An arginine stands out at the binding site of this bacterial endonuclease: a long, positively charged side chain on a strand otherwise lined with valines, a tryptophan and an alanine. The binder is a nanobody, numbered sequentially along its chain rather than by an antibody scheme. All structures and outcomes described here are computed, and none has been confirmed by experiment.

Target sequence: MSRRRKAPTGHVYLIHFQTRYRHAGHYLGFATDLEQRLDQHRAGRGARLLEVVGGAGIGWKVVRVWAGDRAFERTLKRRKKAPKRLCPICRGDTAYDDVDERGLRPPGMDGCGA

Starting nanobody: EVQLVESGGGQVETGGSLRLSCQASGSDFSKINMAWFRQRPGKEREFVATIDSSGDLITYGSSVKGRFTISRDNAKSTVYLQMNSLKPEDTAVYYCYALRRLRPSWGQGTQVTVSS

Backbone model:
């Protein structure tokens, strides 16, 4: 056990909301186990913003994922308008296909998928 | 689905340099986020460096920042890791990592040994 170990390793991910919730159109997060973290988000846990977005009936998709650590997440969060600038949907980038079909969808849609 | 083959590992003395290569196949390389991880003896796999599909977003683990450089050549479907100022603590198996559509792929690894 090390009290001064470097930041945990995992994935930084960017979520795009189907519609804005107040001023928010994106969520930037970090997970050591991305699949488990996304399951938590779909169940309305793990992030207050995603809980209220889902409660408002707003779907969302994972649109970018990077291997990285929590320091990388903090670096991206400090950039002005970073989520919008990084989002392929908001940039109109049709060639980008790192979209996760296992995001949050309206109830009753794609019952066998994510 | 993405297949990865690492090369360039070996033995080198402290302060030396090595360049690792990883060739990807089985998918469109220009759409793949690439990374390097390593596993030191008796330790868990740890993050070393990442470079996104565009080549614009690059980051490093704190223990290698300033000494290692990740790059990619999309024409050759290859990602590189230039390792300078090597230390004995850099001794590890280095793994190439690809992520596309949230599906990870791992290479088999290449051994790097840094002697005193």
């Amino acid at each position: 056990m090390s009290r001064r170990r470097k930041a945990p390793t995992g994935h930084v991910y960017l979520i795009h909301f189907q519609t804005r919730y107040r001023h928010a159109g994106h969520y930037l997060g970090f997970a050591t186990d991305l699949e488990q973290r996304l399951d938590q988000h779909r169940a309305g846990r793990g992030a207050r913003l995603l809980e209220v977005v889902g409660g408002a009936g707003i779907g969302w998709k994972v649109v970018r994922v990077w291997a990285g650590d929590r320091a990388f997440e903090r670096t991206l969060k400090r950039r002005k308008k970073a989520p919008k600038r990084l989002c392929p949907i908001c940039r109109g980038d049709t060639a980008y296909d790192d979209v996760d079909e296992r995001g949050l969808r309206p109830p009753g849609m794609d019952g066998c998928g994510a | 689905e993405v297949q990865l083959v690492e090369s360039g590992g070996g033995q080198v003395e402290t302060g030396g340099s090595l360049r690792l290569s990883c060739q990807a196949s089985g998918s469109d390389f220009s759409k793949i986020n690439m990374a390097w991880f390593r596993q030191r003896p008796g330790k868990e796999r740890e993050f070393v460096a990442t470079i996104d599909s565009s080549g614009d977003l690059i980051t490093y683990g704190s223990s290698v920042k300033g000494r290692f450089t990740i790059s990619r050549d999309n024409a050759k479907s290859t990602v590189y890791l230039q390792m300078n100022s090597l230390k004995p603590e850099d001794t590890a198996v280095y793994y190439c990592y690809a992520l596309r559509r949230l599906r990870p792929s791992w290479g088999q690894g290449t051994q790097v040994t840094v002697s005193s």

Each design is built on, and compared with, the best so far, called the incumbent. All swaps are in the binder.

## Design 1

R100M replaces a CDR3 arginine that forms a salt bridge with target Asp97. Predicted affinity decreases, and the starting nanobody remains the incumbent. The variant has no reliable binding pose. Methionine cannot keep the charge pair, which may matter in this background.

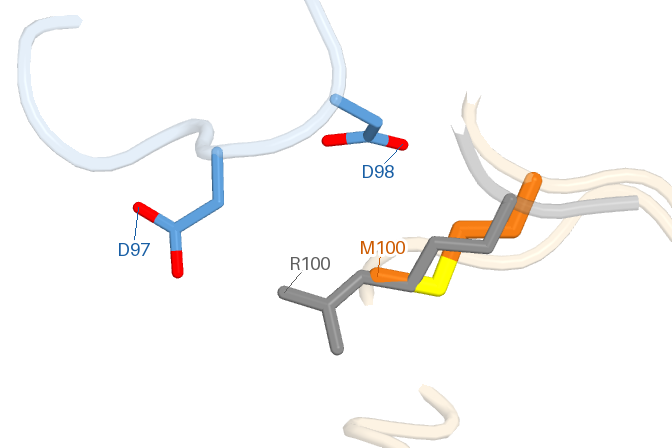
R100M near target Asp97 and Asp98, with the old side chain gray, the new one orange and target residues blue. Only one of the repeated predictions is pictured each time, with dashes for its possible hydrogen bonds; only those that persist from model to model count as bonds in the text.

## Design 2

S53N changes a CDR2 serine that grazes target Tyr96. In CDR3, L99I changes a leucine resting on target Val65, and R100Y removes the bridge to Asp97. Predicted affinity is higher, and all three swaps are carried forward. Asn53 hydrogen-bonds to target Arg64, Ile99 contacts both Val65 and Trp66, and Tyr100 has no persistent partner. The bridge is evidently dispensable here, though the gain cannot be assigned to one swap.

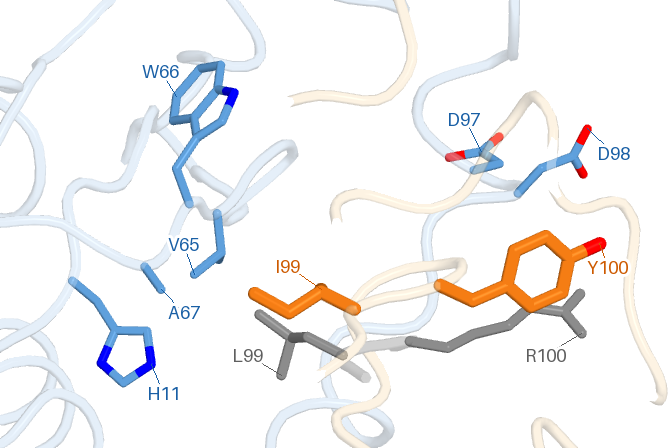
L99I and R100Y with target His11, Val65, Trp66, Ala67, Asp97 and Asp98.

## Design 3

L57W enlarges a CDR2 leucine that lies against Phe72 and Leu76 on a target helix. The swap is expected to hurt badly and is dropped. No dependable pose emerges; the rigid indole may be too bulky for this hydrophobic patch.

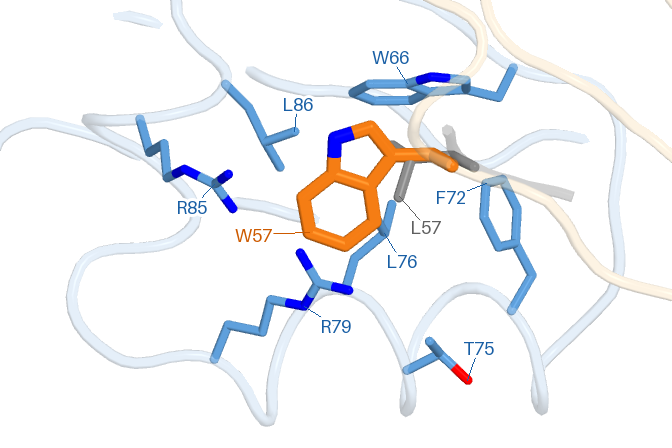
L57W among target Trp66, Phe72, Leu76, Arg79 and Leu86.

## Design 4

R103T shortens a CDR3 arginine that only brushes target Asp100 and Gly103. Predicted affinity is essentially unchanged, so the incumbent stays. Thr103 still skims Gly103, suggesting a peripheral position where the charge contributes little.

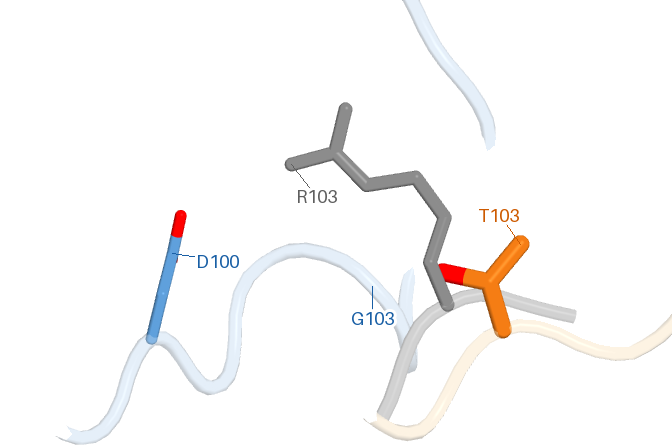
R103T beside target Asp100 and Gly103.

## Design 5

L57E, I99V and R103L alter the binder's leucine on Phe72 and Leu76, its isoleucine on Val65 and Trp66, and its arginine near Asp100 and Gly103. Predicted affinity decreases sharply, and none is kept. The pose is uncertain. A carboxylate on a hydrophobic patch is a plausible cause, but its effect is not isolated.

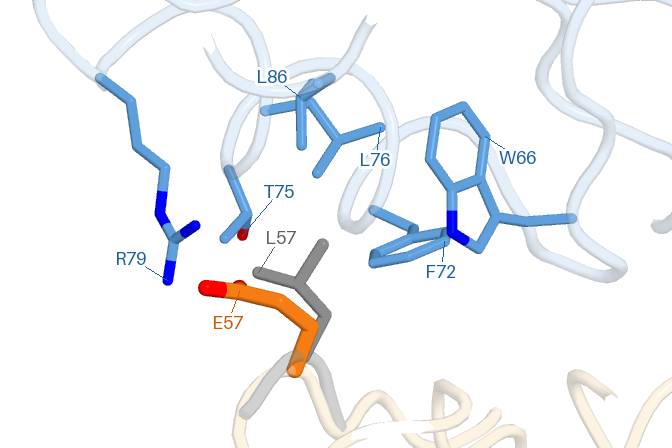
L57E, overlaid on the earlier design's pose, with target Trp66, Phe72, Leu76 and Leu86.

## Design 6

D56N, L57A and T59D all fall in CDR2. Asp56 has no lasting target contact, Leu57 covers target Phe72 and Leu76, and Thr59 also meets Phe72. Predicted affinity is much lower, and the set is discarded. No convincing pose is found. Trimming the leucine while putting a charge beside Phe72 probably leaves the helix poorly covered.

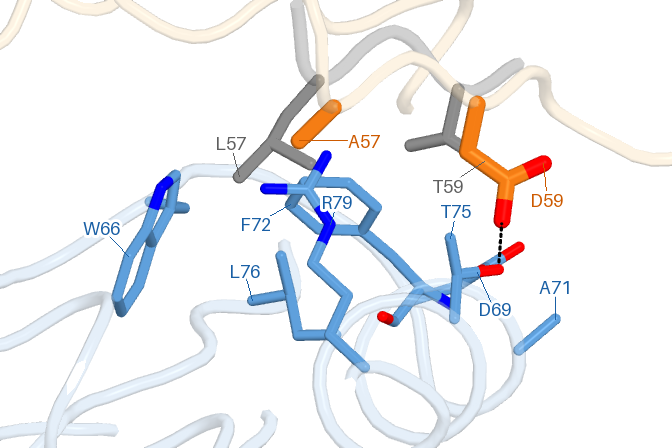
L57A and T59D near target Asp69, Phe72 and Leu76.

## Design 7

N33E replaces a CDR1 asparagine that hydrogen-bonds to the backbone of target Val65. Predicted affinity increases substantially, making this the incumbent. Glu33 forms a salt bridge with target Arg64. Its extra length and negative charge likely suit the arginine well enough to outweigh the lost backbone bond.

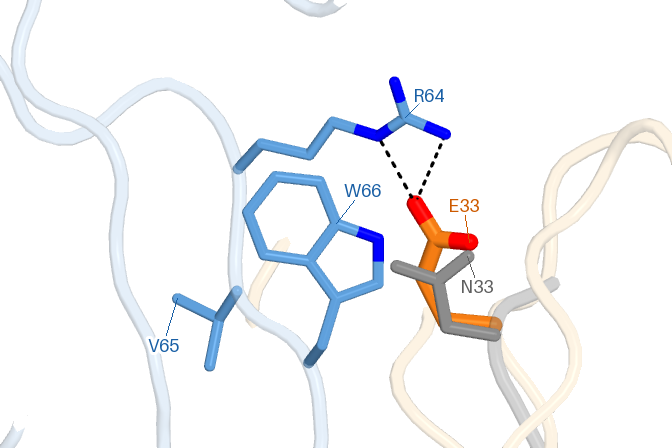
N33E facing target Arg64, Val65 and Trp66.

## Design 8

L57F changes the leucine now touching target Trp66, Leu76 and Leu86. Y97F removes the hydroxyl of a CDR3 tyrosine that hydrogen-bonds to target His11 and lies against it and Ala67, while R103K alters the residue on Gly103. The combination is expected to hurt considerably and is not retained. Phe57 meets Phe72, Leu76, Arg79 and Leu86, and Lys103 just reaches Gly103. Phe97 keeps its packing but loses the hydrogen bond. That loss or a poorer fit at position 57 could be responsible.

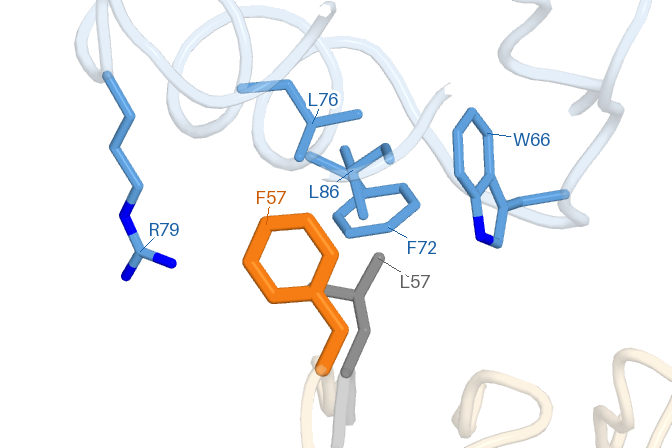
L57F with target Trp66, Phe72, Leu76, Arg79 and Leu86.

## Design 9

E33N undoes the bridge to target Arg64, T59I changes the threonine on Phe72, and Y97N replaces the tyrosine on His11 and Ala67. Predicted affinity decreases steeply; the incumbent holds. Asn33 returns to the Val65 backbone, Ile59 stays on Phe72, and Asn97 scarcely reaches Ala67. New contacts from binder Phe37 to Thr9 and binder Leu102 to Val65 do not compensate. Design 7 implicates the lost bridge, and losing His11 may add to the cost.

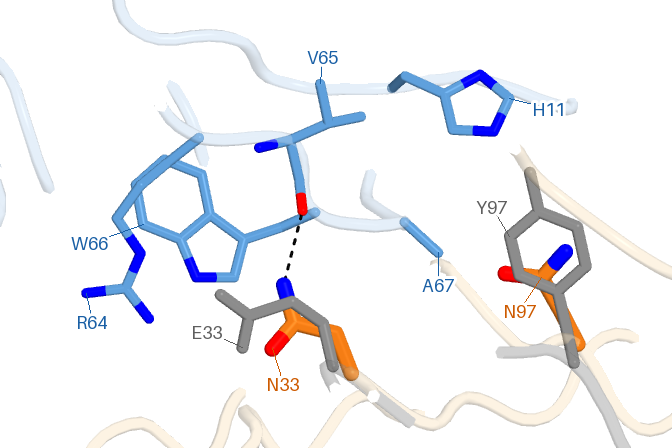
E33N and Y97N with target His11, Arg64, Val65, Trp66 and Ala67.

## Design 10

I99L restores the original leucine where isoleucine sits on target Val65 and Trp66. Predicted affinity is far lower, so Ile99 stays. Leucine touches the same residues, but binder Leu102 loses target Val62. The local contacts do not explain so large an effect; isoleucine's branch near the backbone may help hold CDR3 in shape.

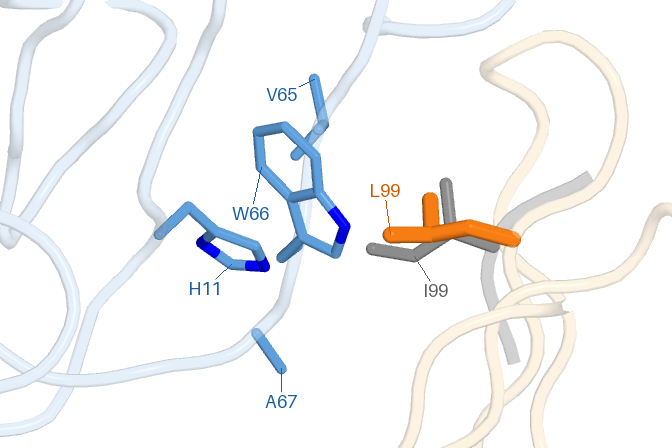
I99L with target His11, Val65, Trp66 and Ala67.

## Design 11

D52G removes a CDR2 aspartate that makes another salt bridge to target Arg64. Predicted affinity hardly moves, and Asp52 is retained. Gly52 grazes Trp66, and binder Leu57 loses Leu76. With Glu33 and Asn53 available to the arginine, this bridge may be largely redundant.

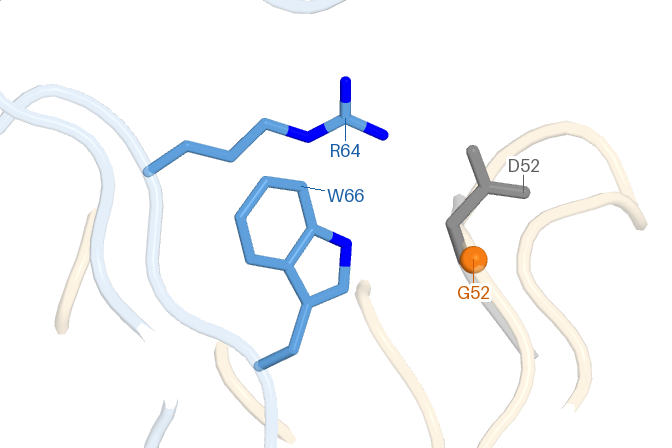
D52G near target Arg64 and Trp66.

## Design 12

L57D puts an acid in place of the leucine on target Trp66, Leu76 and Leu86. In CDR3, R101H changes an arginine that skims Asp100 and Gly103, and L102K changes a leucine set against Val62, Arg64, Glu101 and Leu104. These swaps are expected to hurt severely and are dropped. The pose is unresolved. Two largely nonpolar contacts become charged, and either could be costly.

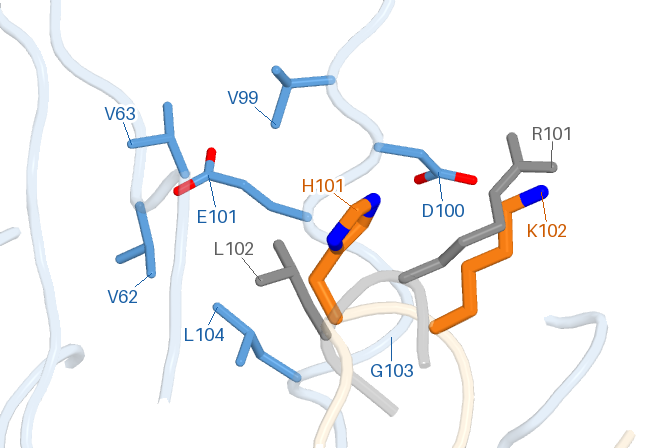
L102K and R101H, overlaid on the earlier design's pose, with target Val62, Asp100, Glu101 and Leu104.

## Design 13

L57V shortens the leucine on target Trp66, Leu76 and Leu86. Predicted affinity is lower, and the leucine stays. Val57 contacts Phe72 and Leu76; in the binder's framework, Phe37 gains Thr9 and Phe47 loses Ala67. Valine seems too short to reach Leu86, so hydrophobicity alone is probably insufficient.

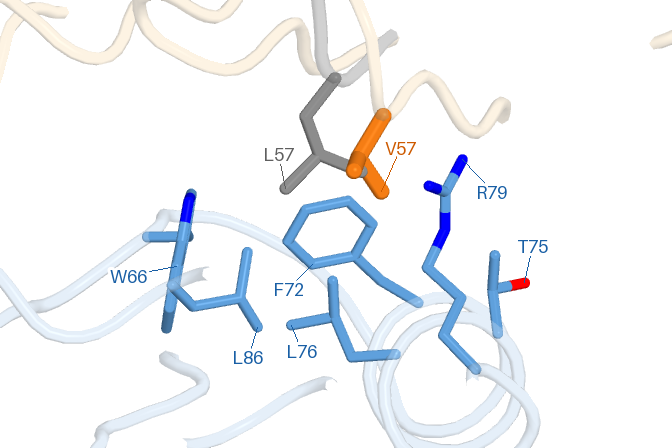
L57V with target Trp66, Phe72, Leu76 and Leu86.

## Design 14

R101N replaces the CDR3 arginine at the fringe of target Asp100 and Gly103. The swap is expected to make little difference and is not adopted. Asn101 has the same glancing contacts, and binder Phe37 picks up Thr9. This position appears to contribute little.

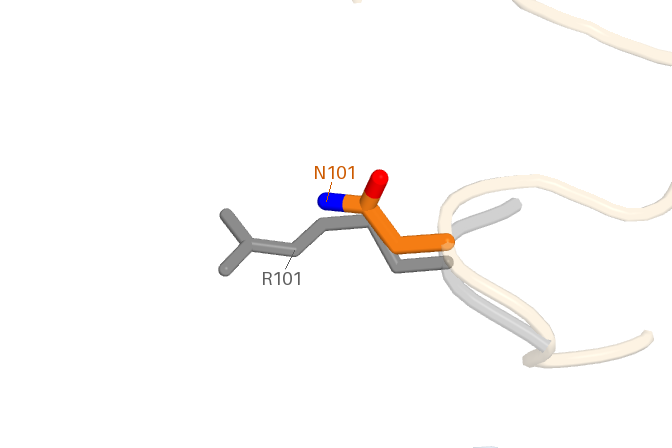
R101N, with no target residue close enough to be drawn.

## Design 15

L102M changes the leucine against target Val62, Arg64, Glu101 and Leu104. Predicted affinity decreases, leaving the incumbent in place. Met102 adds Val63 and Val65 and gives up Glu101. Wider contact does not help here, perhaps because flexible methionine fits less snugly than branched leucine.

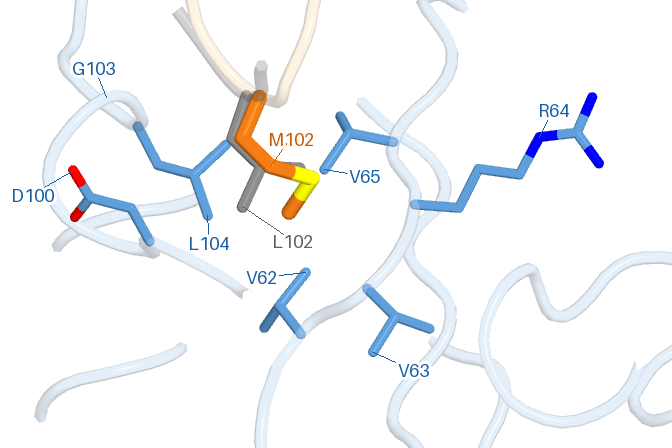
L102M along target Val62, Val63, Arg64, Val65 and Leu104.

## Design 16

E33W and D52Q remove both acids paired with target Arg64, and L57E replaces the leucine on Trp66, Leu76 and Leu86. Predicted affinity is much lower, and all three are discarded. The variant cannot be placed with confidence. Losing both bridges and charging the hydrophobic contact are each plausible causes.

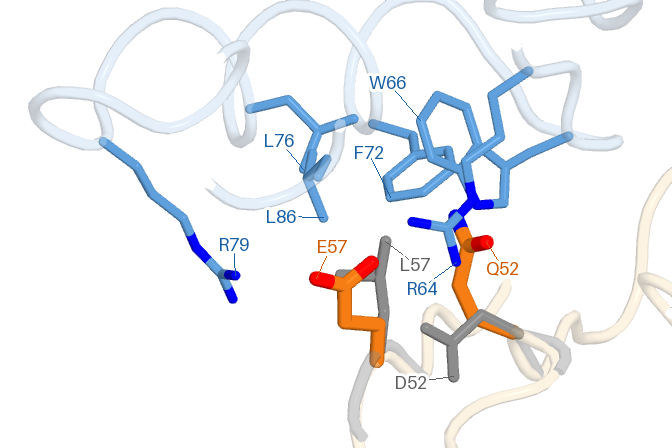
L57E and D52Q, overlaid on the earlier design's pose, with target Arg64, Trp66, Phe72 and Leu76.

## Design 17

T59G strips the side chain from the CDR2 threonine on target Phe72. It is expected to help, and the design becomes the incumbent. Gly59 makes only slight contact with Phe72, while binder Leu57 gains Arg79. The added room or backbone freedom may let CDR2 settle better against the helix.

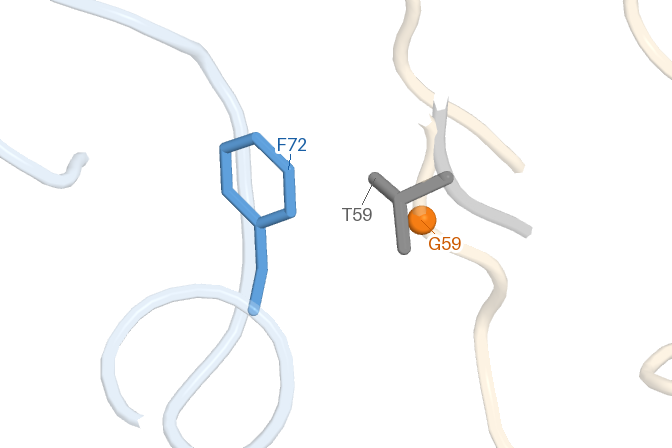
T59G beside target Phe72.

## Design 18

E33F replaces the glutamate that bridges to target Arg64 and now also touches Trp66. L102W enlarges the leucine on Val62, Arg64 and Leu104, and S105I changes a CDR3 serine with no regular partner. Predicted affinity decreases greatly, and nothing is kept. No reliable pose results, possibly because of the missing charge pair, crowding by tryptophan, or both.

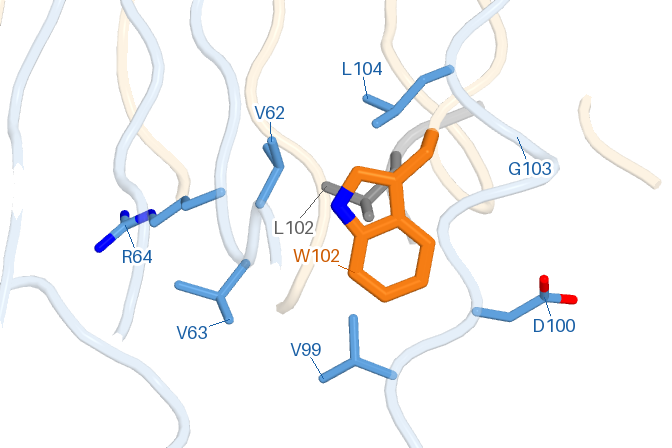
L102W, overlaid on the earlier design's pose, with target Val62, Val63, Arg64 and Leu104.

## Design 19

E33Y replaces the glutamate on target Arg64 and Trp66, G59H adds a side chain beside Phe72, and L102I reshapes the leucine on Val62, Arg64 and Leu104. Together they are expected to hurt markedly, so the incumbent stands. The pose shifts. Tyr33 hydrogen-bonds to Arg64 and lies against it and Val65, while His59 bonds to Asp69 and meets Ala71 and Phe72. Ile102 touches only Val65, and Leu57 regains Trp66. These contacts apparently cannot replace the salt bridge and the former packing.

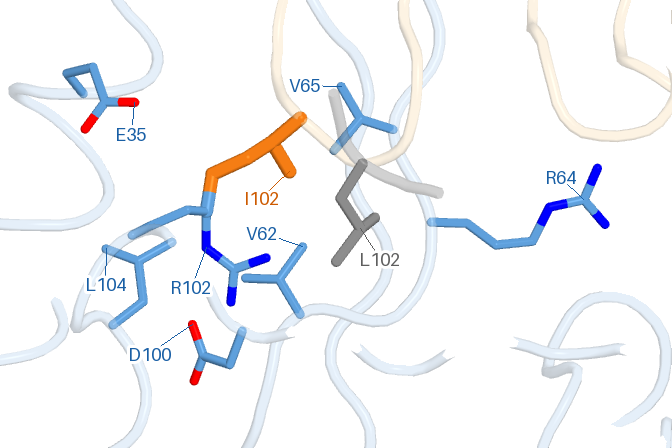
L102I with target Val62, Arg64, Val65 and Leu104.

## What the target wants

The best design overall is design 17, carrying N33E, S53N, T59G, L99I and R100Y. Its predicted affinity is far higher than that of the starting nanobody, and its interface is modelled with confidence.

Final nanobody: EVQLVESGGGQVETGGSLRLSCQASGSDFSKIEMAWFRQRPGKEREFVATIDNSGDLIGYGSSVKGRFTISRDNAKSTVYLQMNSLKPEDTAVYYCYAIYRLRPSWGQGTQVTVSS

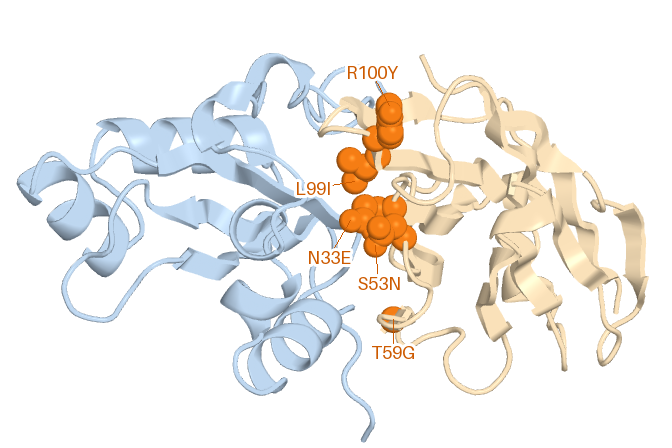
The final complex, with the target pale blue, the binder pale orange and the side chains that differ from the start as orange spheres.

The predictions favor glutamate at binder position 33, paired with target Arg64 and supported by Asn53 and the more dispensable Asp52. They also favor precisely shaped aliphatic side chains: Leu57 on Phe72, Leu76, Arg79 and Leu86; Ile99 on Val65 and Trp66; and Leu102 on Val62, Arg64 and Leu104. Glycine is preferred over threonine at 59, while 101 and 103 tolerate the smaller polar residues tried alone.

Tyr97 appears worth keeping for its hydrogen bond to His11, although it is never changed alone. Untested binder residues complete the modelled interface, notably Thr50 bonding to the Ala67 backbone, Phe37 and Phe47 packing around Ala67 to Asp69, and Glu46 pairing with Lys6.

The predictions argue against removing the acid at 33, resizing Leu57, or treating similar hydrophobic residues as interchangeable at 99 and 102. Charges at 57 or 102 also look unfavorable, though that evidence comes only from combined swaps.